# Mutating a minibinder against the bacterial protein ElaA

The target, ElaA: MEWTIKSFNELDIDELYTILYLRTAIFVVEQECPYQEVDHKDQVSYHLFGQDNGEIVAYARILPAGISFPEASIGRVLVTKSHRGQGLAQQLMARSLAFLVEEQGEKRIQLSGQTYLEDFYKSFGFQPVSEMYLEDNIPHKDMLLEIKD

The 94-residue starting binder: HAGDTPEEAVERRERELIAEFREFIEAYRRAEAAGLSLEERRALLRGKLRRAMRAFAELIRARLRAGLSPFEGWSEEINRLFREFSRYYTEFFI

Structure prediction before any mutation:
């Protein structure tokens, strides 16, 4: 696995196309959830992706503070079907948090997480800070990670 | 229906959710024991997955209509099944 973080302007056209293809394939097609997946936040985001033999198989979007929440955020976490169950989502989260905390100096990270994945987010220290709500018939909670020290 | 109080509707939706979680979990375990890959399990169980998720949303809506917290005070059985379902859900998507 080769891991890469790029700003939007550092992505080449093929990387951008593949990222949007995968996000659409998973979040719209596989999850059968028609919504405006490309939401104009990509231009101000960092894009973390993992490659296996040159093929992007894992991705997360890292948002600066003030875009989706007052805090920095992580979203669009995906792993391609062929590579699921191998700890790649854990690597996506660990690398996103290392980038936000160690390189960007962020002390608060907030995300909207599917409640079915709550224990996954808790394993990184996130804690719920909202009541559960339905978004596209999927239960979600806002979850916050605070860095102390 | 017209015979249901809000409390009766919640109880019905609870039974339905328990049944759907159990069906999914049992089918997942059978597919795993049969040696199916995660990809094969996802394809086989897609319909059961959607039914369980829909049943959960319906219970939340019924609890709201009954003036209950939609997200707290679930039975011990629902909490246990939800945790197990969520582990398998996690494997399907990450």

The binder met ElaA mainly through helices 2 and 3. Binder residues M53, F82, F85, S86 and Y89 gathered around Y116 in a target loop. To one side, helix 2 and the following loop covered target M132, L134 and P139. To the other, the binder's C-terminal end lay against target E30, Q31, R84, A89 and L117.

None of these binders was made or assayed; all structures and outcomes were computed. Each trial was built on, and compared with, the current lead, initially the starting binder.

## Trial 1: L38F/R46E

Relative to the current lead, L38F/R46E made the predicted interaction neither stronger nor weaker, and was set aside. In helix 2, L38 had only grazed the target, and F38 found no steady partner. R46E traded a salt bridge with target E32 for a like charge near target E30. Binder R50 gained a hydrogen bond to the E30 backbone, which may have compensated.

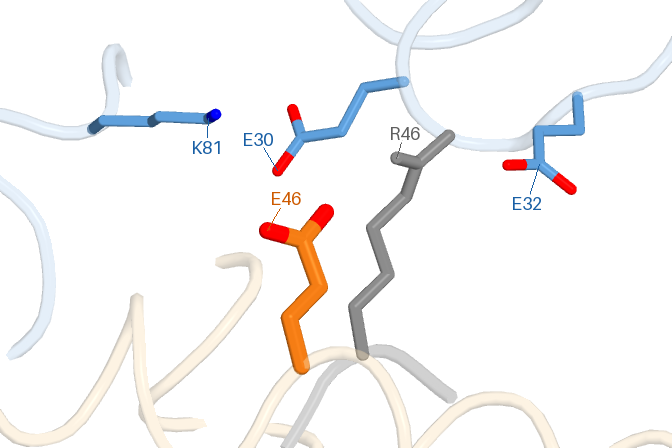
R46E near target E30, E32 and K81, with the old side chain gray, the new one orange and target residues blue. Only one of the repeated predictions is pictured each time, with dashes for its possible hydrogen bonds; some don't hold up in repeat predictions, and the text doesn't count them.

## Trial 2: F85Q

Against the target, F85Q was predicted to perform far worse than the current lead. F85, in helix 3, had rested against target Y116, and the glutamine variant could not be placed reliably. A flexible, polar amide was presumably a poor substitute for ring-to-ring packing.

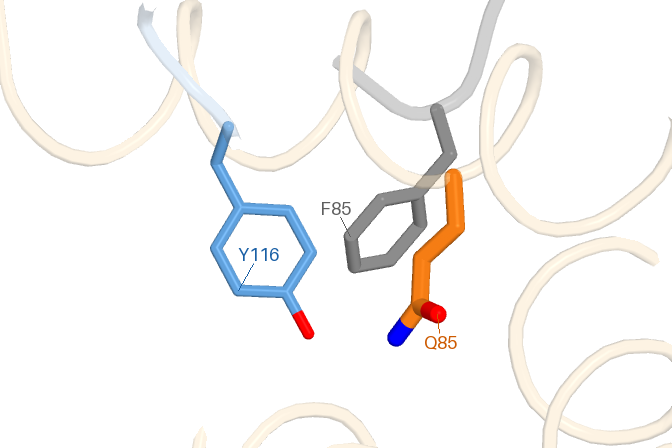
F85Q beside target Y116.

## Trial 3: F93L

F93L gave a binder predicted to be looser than the current lead. Near the end of helix 3, F93 had lain against target E30 and Q31. The variant's pose was uncertain, so I could only infer that leucine covered this surface less well than a broad, flat ring.

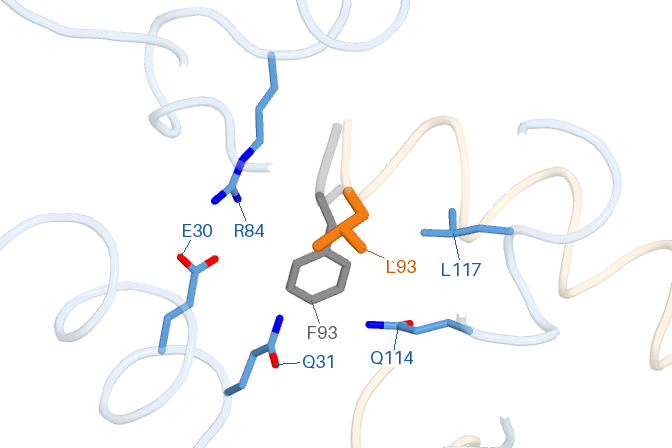
F93L with target E30, Q31, R84, Q114 and L117.

## Trial 4: Y89F/F93N

For Y89F/F93N, computed affinity fell far below that of the current lead. In helix 3, Y89 had hydrogen-bonded to target Q114 while packing against Y116 and L117. The pair removed both its hydroxyl and the ring that covered target E30 and Q31. No dependable pose emerged, and the two losses could not be separated.

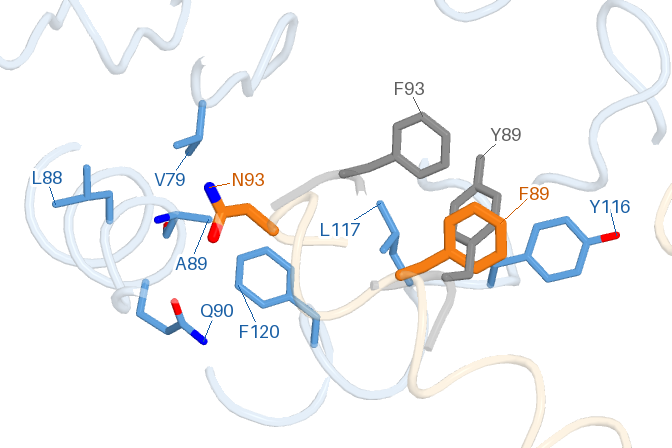
Y89F/F93N laid onto the earlier design's pose, with target residues including V79, A89, Y116, L117 and F120.

## Trial 5: R42S/I94F

With R42S/I94F, predicted affinity rose sharply, and the variant became the current lead. The terminal I94 had touched target A89 and L117. F94 kept both, reached V77 and F120, and formed a backbone hydrogen bond with target G85, suggesting a better-filled hydrophobic pocket.

In helix 2, R42S gave up a hydrogen bond to the target K81 backbone but removed a positive charge beside target R84. Either mutation could have helped, and together they outweighed the loss of binder R46's salt bridge.

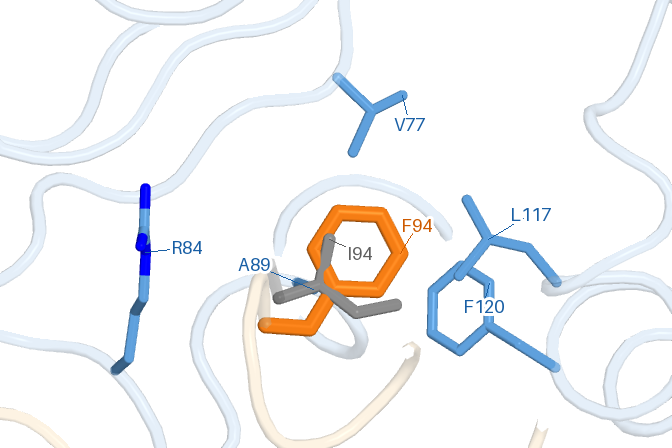
I94F among target V77, R84, A89, L117 and F120.

## Trial 6: R50Y/I60M

Modelled binding strength for R50Y/I60M seemed level with the current lead, and neither helix 2 mutation was kept. Y50 preserved the hydrogen bond to the target E30 backbone but lost the salt bridge to E32, which binder R46 took over. M60 extended the packing from target L134 to M132 and P139, with no net benefit for the pair.

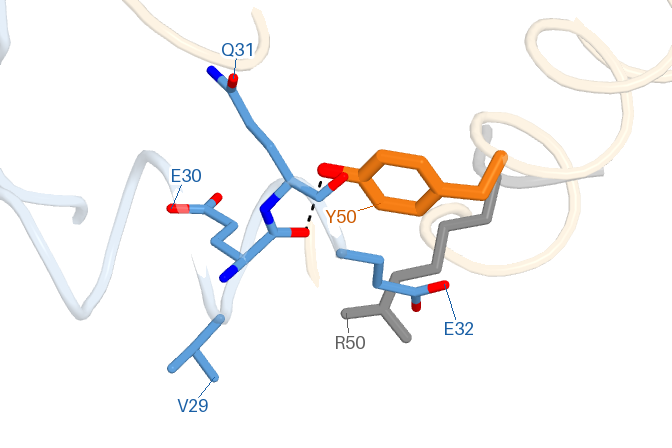
R50Y beside target V29, E30, Q31 and E32.

## Trial 7: Y89K/F94Y

Relative to the current lead, Y89K/F94Y made the predicted interaction much weaker. K89 still hydrogen-bonded to target Q114 but lost the ring's packing against Q114 and L117. Y94 retained its pocket contacts and added a hydrogen bond to the target V77 backbone. The lost ring, a hydroxyl in a greasy pocket, or both could have been responsible.

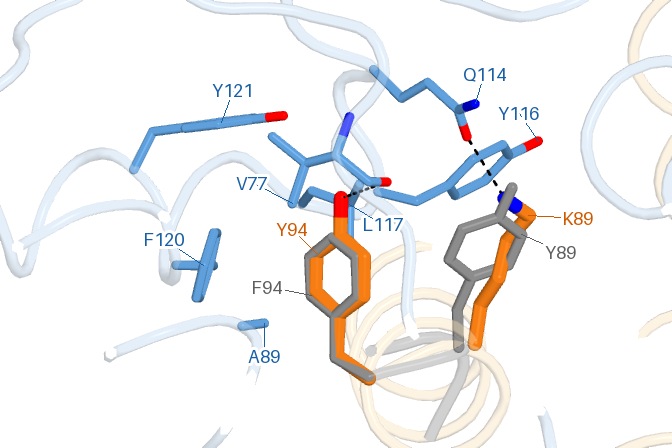
Y89K/F94Y with target residues including V77, Q114, Y116, L117 and F120.

## Trial 8: F92L

Against the target, F92L was predicted to perform better than the current lead, and replaced it. This helix 3 position hydrogen-bonded to target R84 through its backbone both before and after. The contacts therefore did not explain the gain.

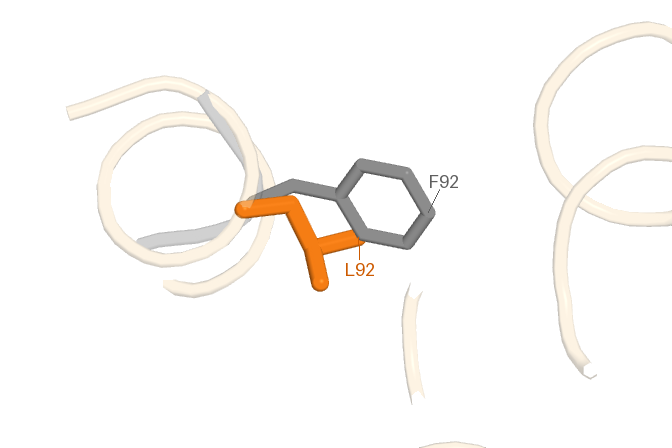
F92L, with no target residue near enough to be drawn.

## Trial 9: L38I

L38I gave a binder expected to be on par with the current lead, and was not retained. L38 in helix 2 now packed against target R84, whereas isoleucine only brushed it. That contact apparently counted for little.

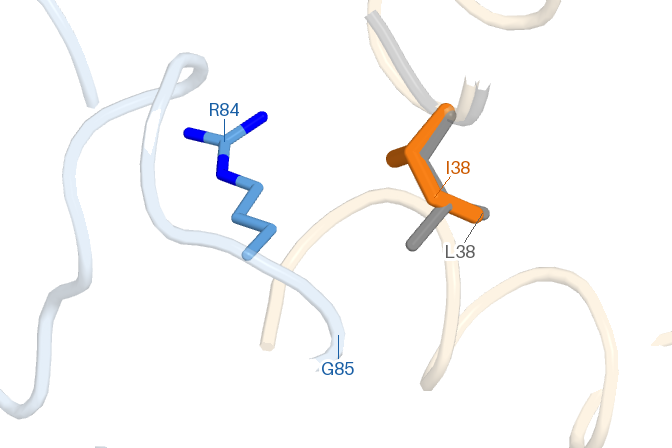
L38I near target R84 and G85.

## Trial 10: F56Y/Y89R

For F56Y/Y89R, predicted affinity fell relative to the current lead. In helix 2, Y56 held on to target Y116 and P139 but lost M132. R89, like the earlier lysine, kept a hydrogen bond to target Q114 while losing the packing against Q114 and L117. Both sites had shed contacts, so neither could be singled out.

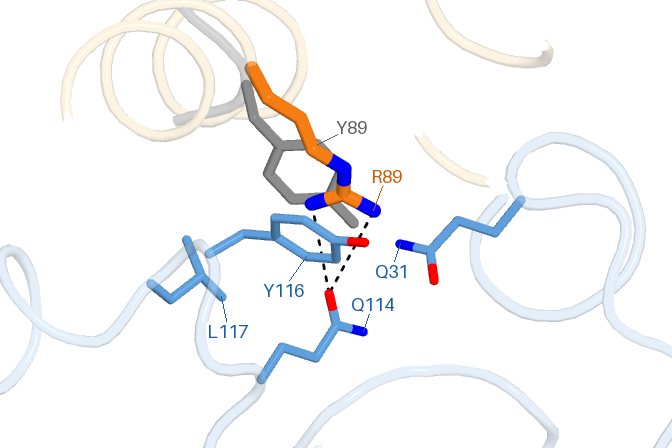
Y89R with target Q31, Q114, Y116 and L117.

## Trial 11: T90A

With T90A, computed affinity stayed where it was, and the current lead stood. T90 in helix 3 had hydrogen-bonded to the target Y116 backbone and leaned on L117, which alanine scarcely reached. Alanine's preference for helices may have offset the loss, or the bond may have offered little over one to water.

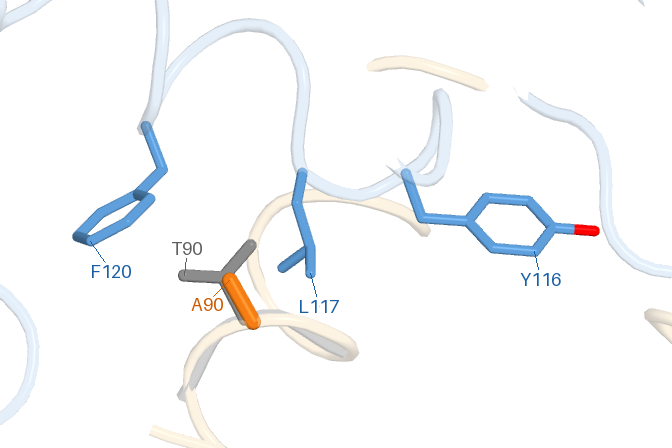
T90A near target Y116, L117 and F120.

## Trial 12: R61L

Predicted binding strength for R61L seemed lower than for the current lead. From helix 2, R61 had both packed against target L134 and hydrogen-bonded to N137. Leucine preserved only the packing, which suggested that arginine's polar tip was doing useful work.

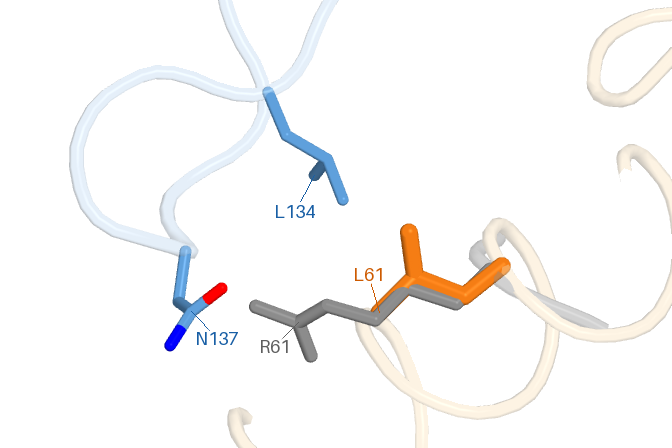
R61L beside target L134 and N137.

## Trial 13: F56Y

Relative to the current lead, F56Y alone made the modelled interaction weaker. As in trial 10, the ring stayed against target Y116 and P139 but lost M132. The added hydroxyl was thus enough to do harm, perhaps because it was costly to strip of water in these largely nonpolar surroundings.

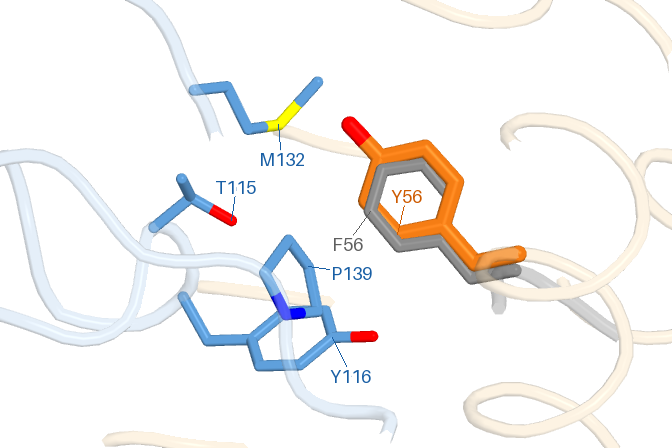
F56Y among target T115, Y116, M132 and P139.

## Trial 14: M53L/F94I

Against the target, M53L/F94I was predicted to perform far worse than the current lead. M53 in helix 2 had spanned target Y116 and I138, but leucine reached only Y116. I94 lost target V77 and the backbone bond to G85, and binder F56 and R61 lost packing too. This agreed with trial 5 in favoring a terminal phenylalanine, although neither trial isolated it.

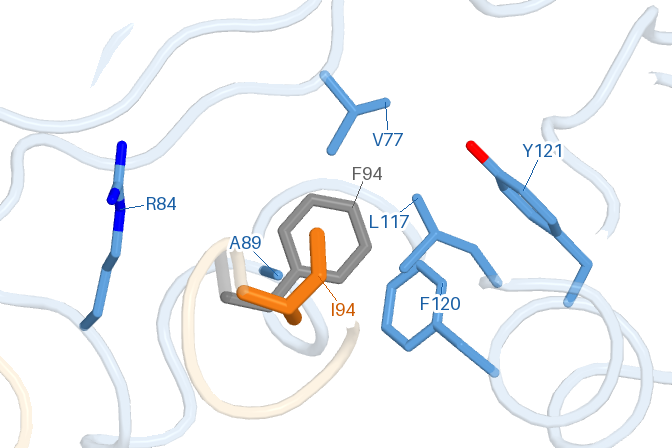
F94I among target V77, R84, A89, L117, F120 and Y121.

## Trial 15: Y89I

Y89I gave a binder predicted to be much looser than the current lead. Isoleucine touched target Y116 but lost Q114 and L117 altogether, and binder F56 also slipped off Y116. As a single mutation, it showed the value of Y89 directly. A short, branched side chain presumably supplied neither the ring's reach nor its hydrogen bond.

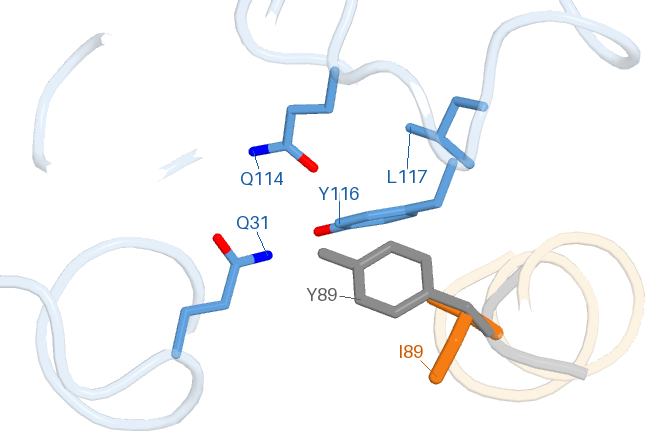
Y89I with target Q31, Q114, Y116 and L117.

## Trial 16: F71D

For F71D, predicted affinity rose, and the variant became the current lead. In the loop between helices 2 and 3, F71 had packed against target E131 and M132. Aspartate stayed against E131 and accepted a hydrogen bond from the M132 backbone, while binder P70 gained contact with E131. These gains apparently outweighed both the like charge beside E131 and the lost contact between binder F56 and target M132.

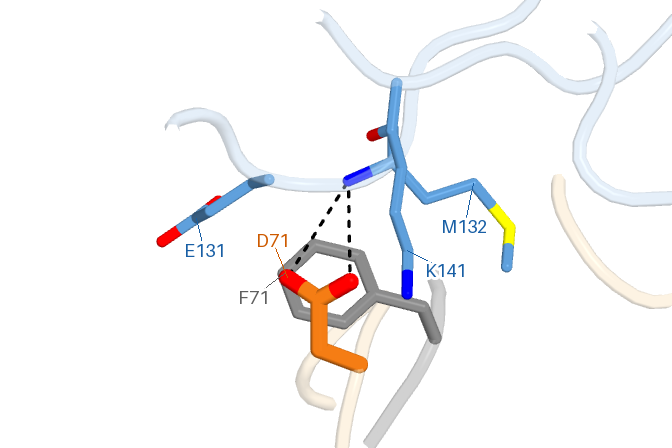
F71D near target E131, M132 and K141.

## Trial 17: T90A

With T90A, now made in the D71 background, computed affinity again stayed level. Alanine once more gave up the hydrogen bond to the target Y116 backbone and most of the contact with L117. Threonine remained in the current lead, though it looked dispensable in both settings.

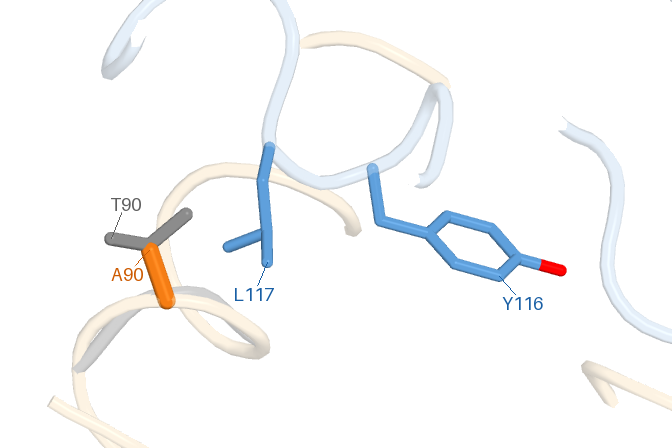
T90A beside target Y116 and L117.

## Trial 18: A57I/S86A

Modelled binding strength for A57I/S86A seemed level with the current lead, and the pair was not adopted. In helix 2, I57 added target L134 to the existing contact with N137, while A86 in helix 3 sat against target Y116 as serine had. Binder M53 lost target I138, so one contact may simply have been traded for another.

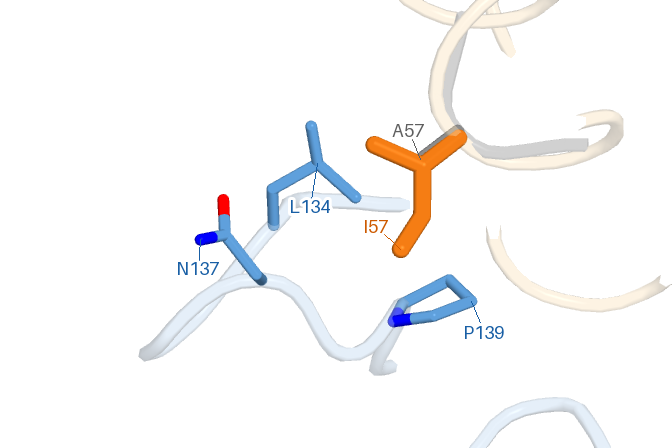
A57I near target L134, N137 and P139.

## The best design and what ElaA favored

The best design was the trial 16 variant, carrying R42S/F71D/F92L/I94F. It had a confidently modelled interface and was predicted to bind far better than the starting binder.

Its sequence: HAGDTPEEAVERRERELIAEFREFIEAYRRAEAAGLSLEERSALLRGKLRRAMRAFAELIRARLRAGLSPDEGWSEEINRLFREFSRYYTELFF

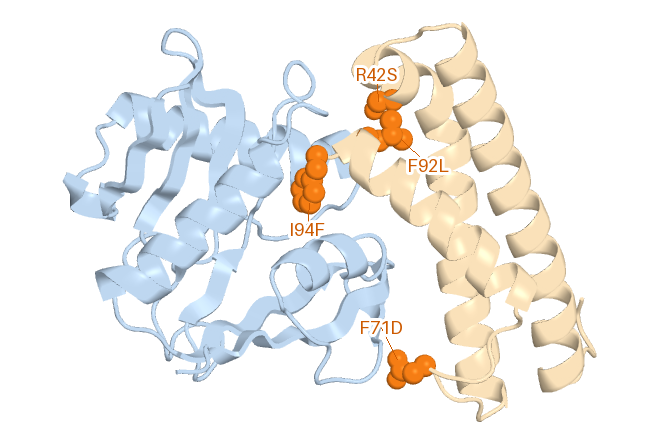
The whole final complex, with ElaA pale blue, the binder pale orange and side chains that differ from the start as orange spheres.

The predictions favored an aromatic core around target Y116: phenylalanine at binder positions 56 and 85, and tyrosine at 89, where it combined packing with a hydrogen bond to target Q114. At the binder's C-terminus they favored F93 against target E30, and F94 in the pocket of target V77, A89, L117 and F120. Support for binder F94, M53 and S42 came only from paired mutations.

Toward the edge of the site, the preferred side chains made specific hydrogen bonds: binder R61 to target N137, and binder D71 to the target M132 backbone. Leucine was preferred to phenylalanine at binder position 92 for no visible reason, while positions 38, 46, 50, 57, 60, 86 and 90 tolerated the changes tried.

The predictions argued against replacing the binder's rings at 85, 89 or 93 with aliphatic, amide or charged side chains, adding a hydroxyl at 56, or removing the polar tip at 61.